# Tuning a helical minibinder against a DoxX family protein

The target is a DoxX family protein from Veronia: MIDRINVLITLPRTIIVYWAGFWLLNGLDKFLNRTQIGVFTWHGKDRKEQFGNYFANCNFPEHWITPLLHGIGIWEIFISIPLWLAAWFHNKNEFTFTKWYSFGMTMGAITFVLFSMGDVILGDRAELLEHGTYLILVCVSYQYLKVKDWA

The starting design is a 70-residue minibinder: DPSVRFVLSFAAAILAAADDDIARLEEDLEDSDDDDDADDIEKELSDLRRQKRTFLKAIELLKNFAKAQQ

Co-folded model of the target and the binder:
């Protein structure tokens, strides 16, 4: 009984859930920021001003800001799905866990690389450093779990 | 490890871009004649330097993990 509890709440699974939640909540935030849900307000980060400045500096049409942010949000929610699956299968099925974890963390790393390239183009060095930090933390998290190559 | 080497190389490129901006802002601060402009530049420099410190700590963490795993 105690061993089953330890399988459910472990440091490795907590790290996986952290990244799954990171992508899910950041994705949802693109839709829910500054929205009141009853007595609760999802404050979040309103990126419309930030992207308004980016698009103005690059002469991009402003009507694409909202579709772009929503597209990023959907992508982030999509990335969270393999990580939730990895959290579920951790210590239950090593092959299934490894596939979902490797896929989800790789997609996350690619996403941070793409965000970093965008930060360079848009000239936001603070965001560039932040996304770079997250890329490194993804790499460290992946190595901590010692996921074996599937090939 | 090729994956760690790639990430560290990409991180070096990020660091170079951030350092170039810091140098540019430091030059702009030196050339500034307006106290309000100087305050804005100093705030931006402070934020950027703080983010850089955090980034450097993350790099060191990755290097230590890679070394411990061989």
């Amino acid at each position: 009984m105690i061993d089953r509890i330890n399988v459910l709440i472990t440091l490795p699974r907590t790290i996986i859930v952290y990244w799954a939640g990171f992508w899910l909540l950041n994705g949802l935030d693109k839709f829910l920021n500054r929205t009141q849900i009853g007595v609760f307000t999802w404050h979040g980060k309103d990126r419309k001003e930030q992207f308004g400045n980016y698009f103005a500096n690059c002469n991009f049409p402003e009507h694409w800001i909202t579709p772009l942010l929503h597209g990023i949000g959907i992508w982030e929610i999509f990335i969270s799905i393999p990580l939730w699956l990895a959290a579920w299968f951790h210590n239950k099925n090593e092959f299934t866990f490894t596939k979902w974890y490797s896929f989800g963390m790789t997609m996350g790393a690619i996403t941070f690389v793409l965000f970093s390239m965008g930060d360079v183009i848009l000239g936001d060095r603070a965001e560039l450093l932040e996304h770079g930090t997250y890329l490194i933390l993804v790499c460290v998290s992946y190595q901590y779990l010692k996921v074996k190559d599937w090939a | 490890d090729p994956s760690v080497r790639f990430v560290l190389s990409f991180a070096a490129a990020i660091l170079a871009a951030a350092d170039d901006d810091i140098a540019r802002l430091e030059e702009d601060l030196e050339d500034s004649d307006d106290d309000d402009d100087a305050d804005d530049i100093e705030k931006e420099l402070s934020d950027l330097r703080r983010q850089k410190r955090t980034f450097l700590k993350a790099i060191e963490l990755l290097k230590n993990f890679a070394k411990a795993q061989q």

The site is a helical surface of the target. It is largely hydrophobic, with V113, V120, L128, L129, L135, I136, C139 and V140, but it also includes polar residues such as S116, R125, E130, T133 and Q143. The binder lays two helices against it.

Every structure and outcome here comes from computer prediction, and none has been measured at the bench. Each mutant is built from and compared with the working design, meaning the best one so far.

## The two helices and the target face

Q: What does E60Q do? The binder's E60, on helix 2, has no steady contact with the target.

A: The mutation is predicted to be neutral, and the working design stays as it is. Q60 doesn't engage the target either, which probably explains why removing the charge matters so little.

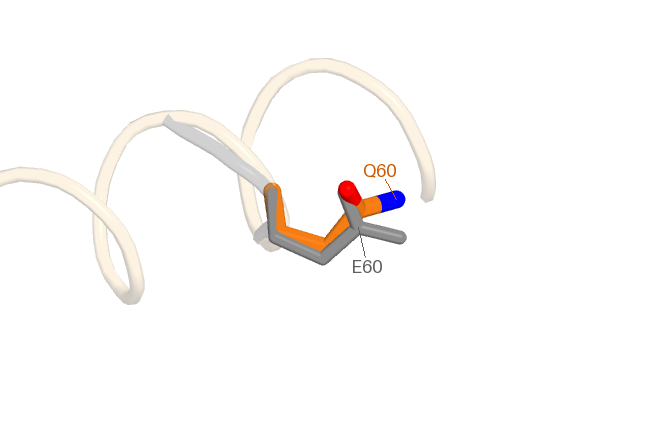
E60Q has no target residue near enough to draw; in these close-ups the old side chain is gray, the new one orange and target residues blue. In every panel, a dashed line is a polar contact in that particular model; some don't hold up in repeat predictions, and the text doesn't count them.

Q: How about A17L, on helix 1? The binder's A17 rests against the target's R125 and makes a backbone hydrogen bond to it.

A: This is predicted to be strongly advantageous, and the mutant becomes the working design. L17 keeps both interactions with R125 and also reaches the target's V120 and L128, although the binder's I59 loses its hold on I136. The likely reason for the gain is that leucine covers a hydrophobic patch that alanine is too short to reach.

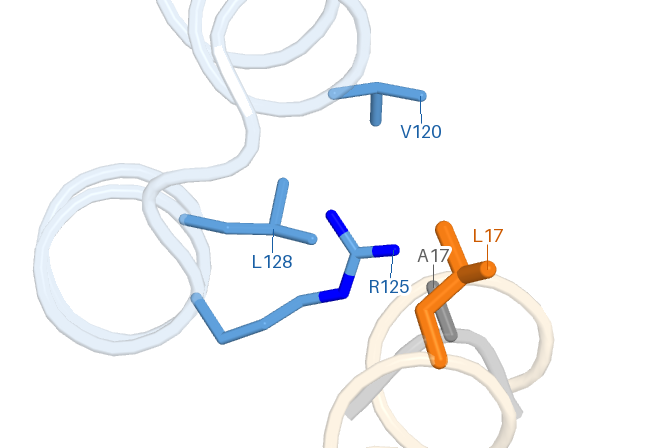
A17L beside the target's V120, R125 and L128.

Q: What happens with V7M, F10V and F55V together? On the target, V7 touches I136 and C139, F10 meets V113, S116 and L135, and F55 lies across L129, G132, T133 and I136.

A: The combination is predicted to be severely damaging and is dropped. The binder can no longer be placed with confidence, so there are no new contacts to read. Trading the aromatic rings for valines plausibly removes much of the buried surface, but no one mutation can be blamed.

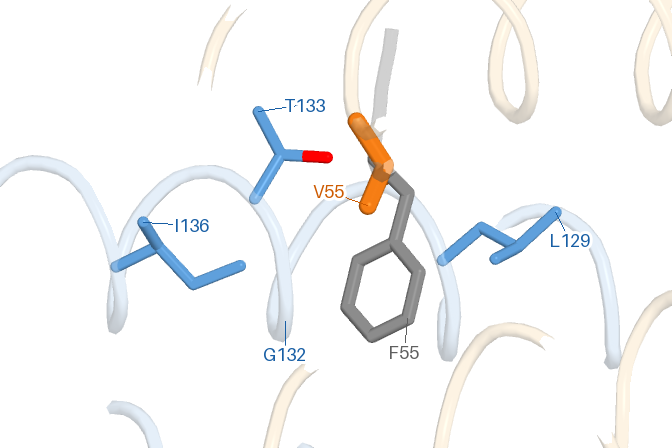
F55V with the target's L129, G132, T133 and I136.

Q: And Q51G? In the working design, Q51 of helix 2 leans on the target's L129.

A: Glycine is predicted to be tolerated, with no real change, so Q51 stays. G51 only grazes L129, and the binder's L48 loses its contact with that residue too. The glutamine side chain apparently contributes little.

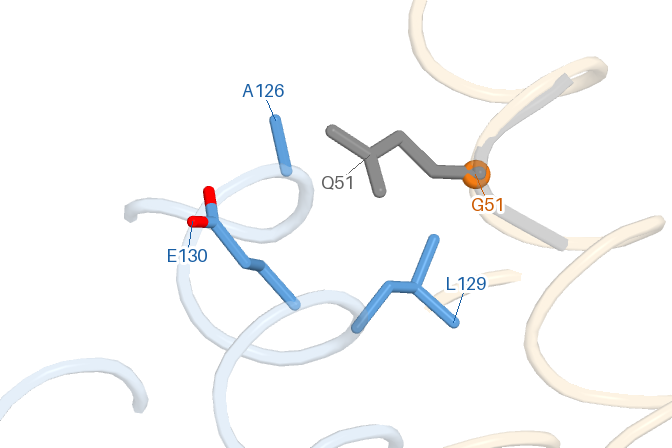
Q51G near the target's A126, L129 and E130.

Q: How do I14L, F55E and L62F fare as a set? I14 sits against the target's L128 and L129, F55 covers the stretch from L129 to I136, and L62 touches I136, C139 and V140.

A: Together they are predicted to be very damaging, and none is kept. No reliable binding arrangement emerges. A carboxylate on the mostly nonpolar surface under position 55 could be costly, though the reshaped side chains at 14 and 62 may also fit poorly.

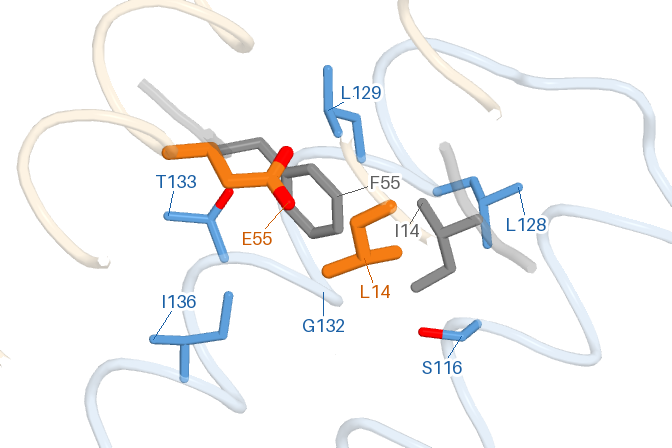
F55E and I14L among the target's S116, L128, L129, G132, T133 and I136.

Q: What about I14N, F55S and L61G? I14 contacts the target's L128 and L129, F55 rests on the surface around G132, and L61 touches V140.

A: This mutant is predicted to be damaging and is set aside. N14 retains only L128, S55 just brushes L129, T133 and I136, and G61 has no steady partner. Elsewhere, the binder's L15 picks up L129 and Q51 picks up E130, while L17 loses V120 and L48 loses L129. All three mutations remove hydrophobic surface, which probably outweighs the new contacts.

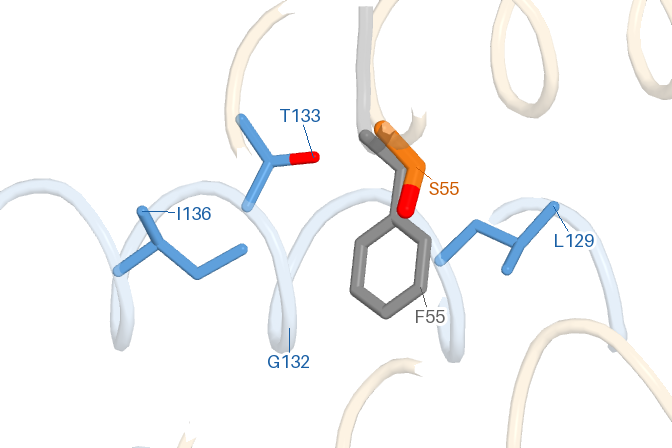
F55S against the target's L129, G132, T133 and I136.

## The N-terminus

Q: What does D1T change? The binder's D1, in the loop before helix 1, hydrogen-bonds to the target's Q143.

A: The prediction is that it is damaging, so D1 remains. T1 hardly reaches Q143. Farther off, L17 loses its backbone hydrogen bond to the target's R125, and L48 comes away from L129. Aspartate may help seat this end of the binder, though the contacts don't show why the effects travel so far.

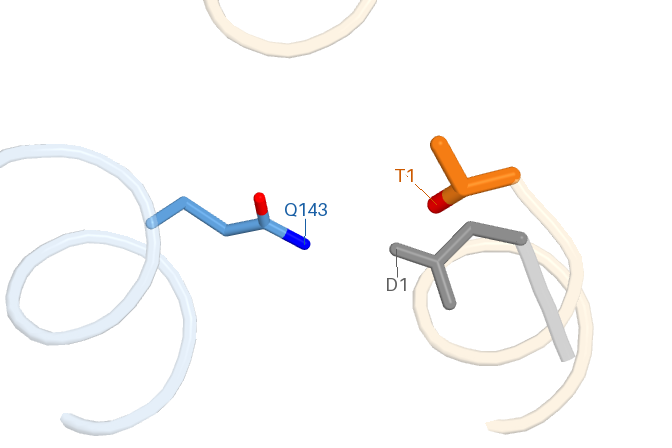
D1T next to the target's Q143.

## The surface around L129

Q: What does F55S do by itself? The binder's F55 ring spans the target's L129, G132, T133 and I136.

A: On its own it is predicted to be highly damaging, and it is not carried forward. S55 hydrogen-bonds to T133, and the binder's A11 and I59 now meet I136, but the ring's packing is gone. L17 also loses V120 and its backbone bond to R125.

Because the target's G132 has no side chain, it probably leaves a hollow that a ring can fill and serine cannot. The contacts don't explain why F55S fares worse alone than it does with I14N and L61G.

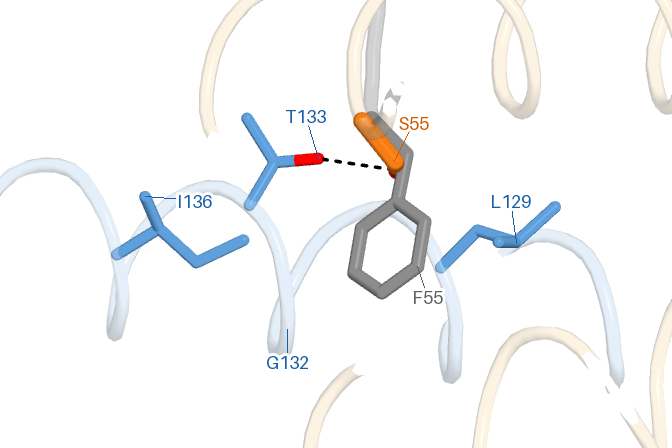
The single mutation F55S with the target's L129, G132, T133 and I136.

Q: What is the effect of L17Q, A18K and L48D? L17 contacts the target's V120, R125 and L128, with a backbone bond to R125. A18 touches L129, and L48 lies against R125, A126 and L129.

A: The trio is predicted to be severely damaging and is discarded. The modelled complex is too uncertain to give contacts. Polar and charged groups replace nonpolar ones around the target's L128 and L129, and the cost of shielding them from water is a likely shared cause.

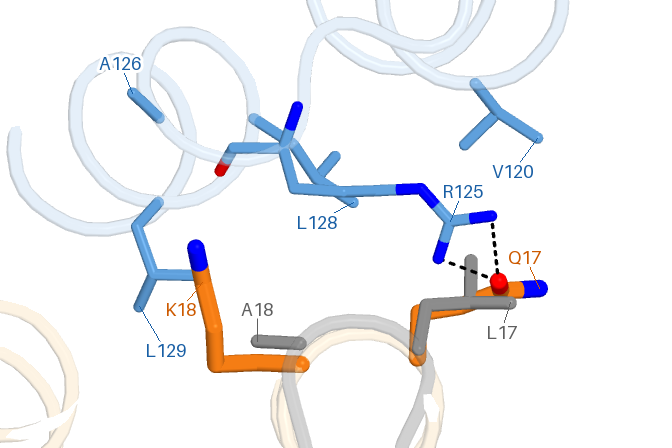
L17Q and A18K near the target's V120, R125, A126, L128 and L129.

Q: How does the binder respond to I14D, A18P and I59L? I14 meets the target's L128 and L129, A18 meets L129, and I59 only skims I136.

A: These are predicted to be very damaging as a group, so the working design is unchanged. The binder shifts, and none of the new residues holds a steady target contact. L17's backbone bond to R125 disappears, as do the contacts of L48 with L129 and F65 with Q143. Aspartate is a poor partner for leucines and proline tends to disrupt a helix, so either could contribute.

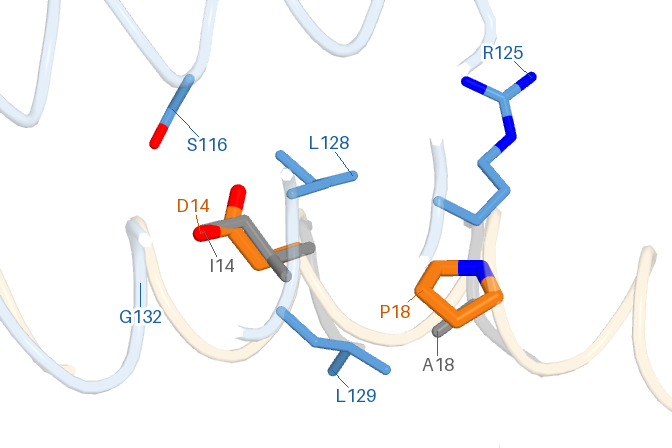
I14D and A18P with the target's S116, R125, L128, L129 and G132.

Q: What follows from Q51K? The binder's Q51 rests on the target's L129.

A: Lysine is predicted to be advantageous, and this mutant takes over as the working design. K51 lies along A126, L129 and E130 and forms a salt bridge with E130. The binder's I59 regains I136, while L17's backbone bond to R125 is lost, along with the contacts of L48 with L129 and F65 with Q143.

Lysine seems to suit the spot because its carbon chain can cover nonpolar surface while its tip pairs with an acid. Glycine's neutral result fits this reading, since glutamine had little to lose.

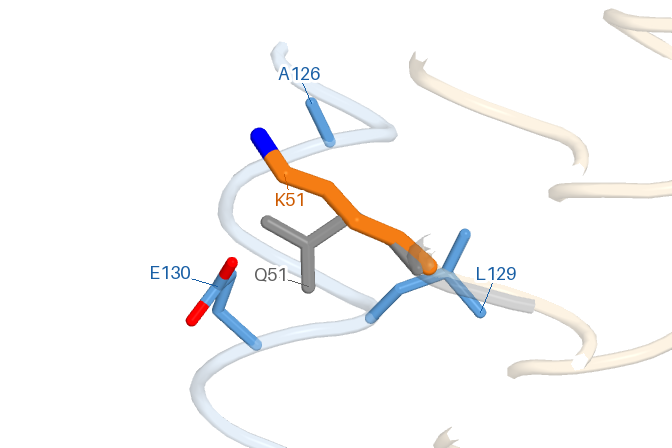
Q51K beside the target's A126, L129 and E130.

## Along both helices

Q: Where do L48I, F55Y and L62K lead? On helix 2, L48 touches the target's R125 and A126, F55 covers L129, G132, T133 and I136, and L62 meets I136, C139 and V140.

A: The set is predicted to be tolerated but brings no gain, and it is not adopted. I48 adds L129, and Y55 preserves the phenylalanine's contacts. K62 keeps V140 and trades I136 and C139 for a hydrogen bond to Q143.

The binder's F6 gains L135 and F65 gains Q143, while D1 loses its bond to Q143 and F10 leaves V113 and S116. Gains and losses may cancel here, and tyrosine looks like a workable ring at 55.

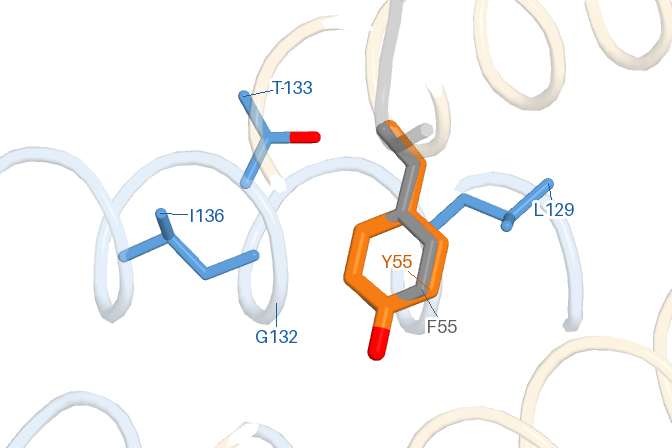
F55Y over the target's L129, G132, T133 and I136.

Q: What about L17M? The binder's L17 sits against the target's V120, R125 and L128.

A: The swap is predicted to be neutral, leaving leucine in place. M17 reaches the same residues, which suggests that either of these similarly sized hydrophobic side chains can cover the patch.

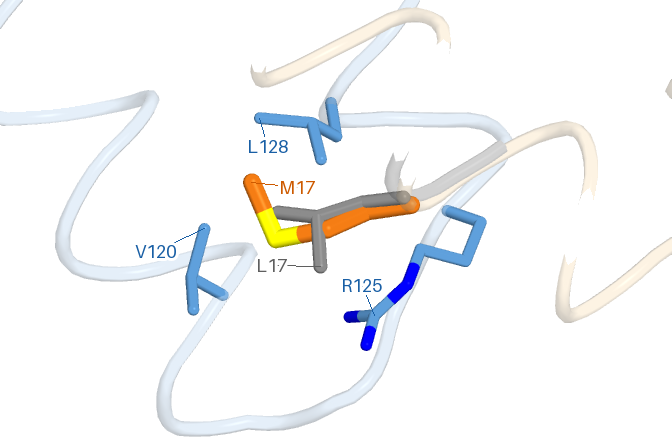
L17M with the target's V120, R125 and L128.

Q: And L17M combined with D21E and F55H? L17 touches the target's V120, R125 and L128, D21 lies against R125, and F55 spans L129, G132, T133 and I136.

A: This combination is predicted to be advantageous, and all three mutations enter the working design. M17 and E21 keep their predecessors' contacts. H55 stays on L129 and G132, gives up I136 and hydrogen-bonds to T133. The binder's A11 gains I136 and F65 gains Q143, while I59 loses I136 and F65 loses V140.

Histidine may work by offering both a ring and a polar bond, where serine offers only the bond. L17M is neutral alone, but the benefit could come from D21E, F55H or the mutations acting together.

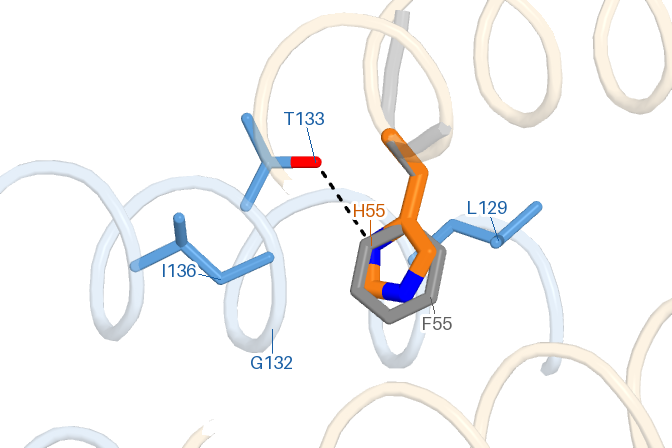
F55H facing the target's L129, G132, T133 and I136.

Q: What does F10Y do? On helix 1, F10 contacts the target's V113, S116 and L135.

A: Tyrosine is predicted to be tolerated, with an essentially unchanged result, so F10 is retained. Y10 still lies against V113 and L135 and now hydrogen-bonds to S116. That bond may only repay the cost of taking the hydroxyl out of water.

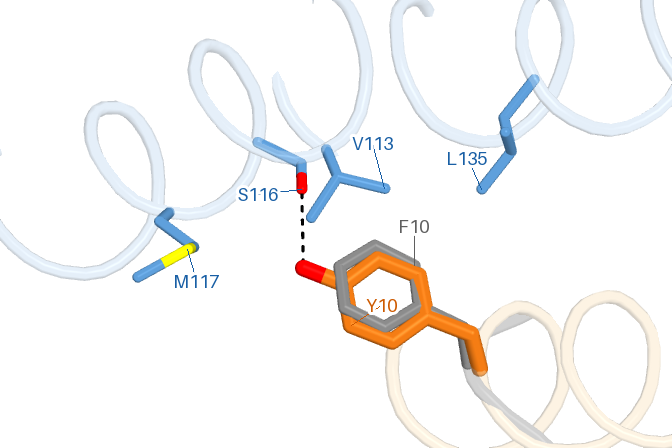
F10Y near the target's V113, S116, M117 and L135.

Q: How about Q69H, near the end of helix 2? Q69 hydrogen-bonds to the backbone of the target's Q143 and touches V147.

A: This one is predicted to be neutral and is not taken up. H69 keeps V147 but loses the hydrogen bond, and the binder's F65 gains a contact with V147. Either the bond is worth little at this edge or the extra packing offsets it.

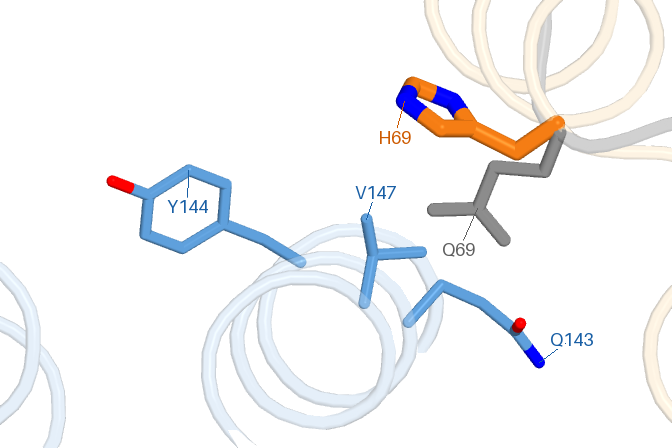
Q69H alongside the target's Q143, Y144 and V147.

Q: What happens with F10R, M17F and K52L? F10 meets the target's V113, S116 and L135, M17 covers V120, R125 and L128, and K52 only grazes L129.

A: The mutant is predicted to be strongly damaging and is left behind. R10 has no steady target contact, whereas F17 keeps methionine's partners and L52 settles against L129. The binder's L48 gains L129, F65 gains V140 and H55 bonds to the T133 backbone. Q69 loses V147, and the binder's R24 moves away from the like-charged R125. Losing the ring at 10 is the most plausible cause, though F10R is never tested alone.

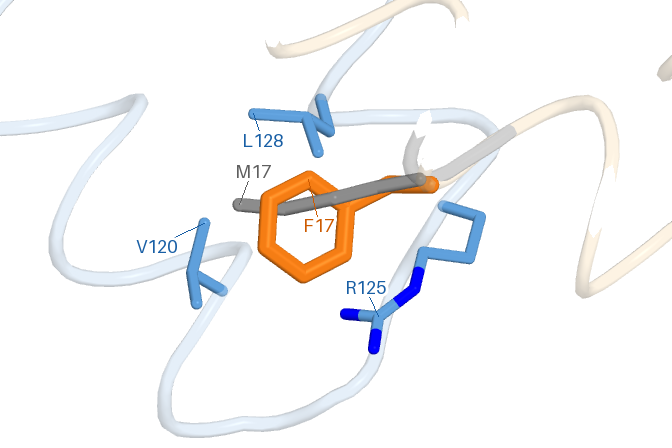
M17F against the target's V120, R125 and L128.

## The whole interface

The best design overall is: DPSVRFVLSFAAAILAMADDEIARLEEDLEDSDDDDDADDIEKELSDLRRKKRTHLKAIELLKNFAKAQQ

It differs from the start by A17M, D21E, Q51K and F55H. It is predicted to bind far better, and its interface is modelled with confidence.

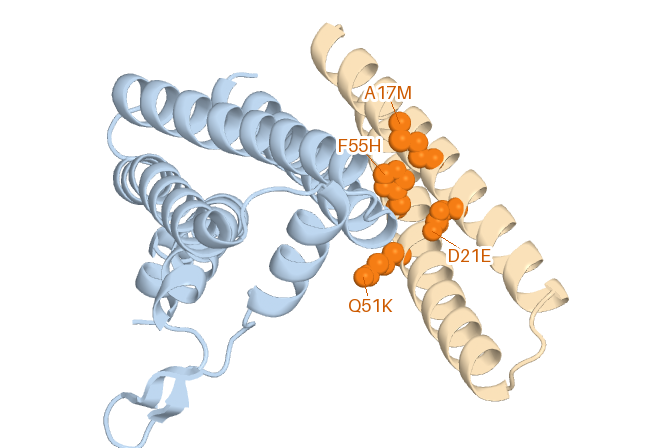
The final complex, with the target pale blue, the binder pale orange and the side chains that differ from the start as orange spheres.

The predictions favor a hydrophobic core with well-placed polar partners. Binder position 17 does well with leucine or methionine reaching the target's V120 and L128. Position 55 appears to need a ring over L129 and G132: phenylalanine works, as do tyrosine and histidine in the combinations tried. At 10, phenylalanine or tyrosine suits V113 and L135. The binder's V7, I14, A18, L48, L61 and L62 complete the nonpolar face, though none is tested singly.

At the edges, the predictions favor lysine at 51 opposite the target's E130 and aspartate over threonine at 1 opposite Q143, while 60 and 69 accept the swaps tried. They argue against small side chains at 55 and, less certainly, against proline in helix 1 or charged residues at 10, 14, 18, 48 and 55. Above all, avoid giving up a ring's worth of central packing for a single hydrogen bond.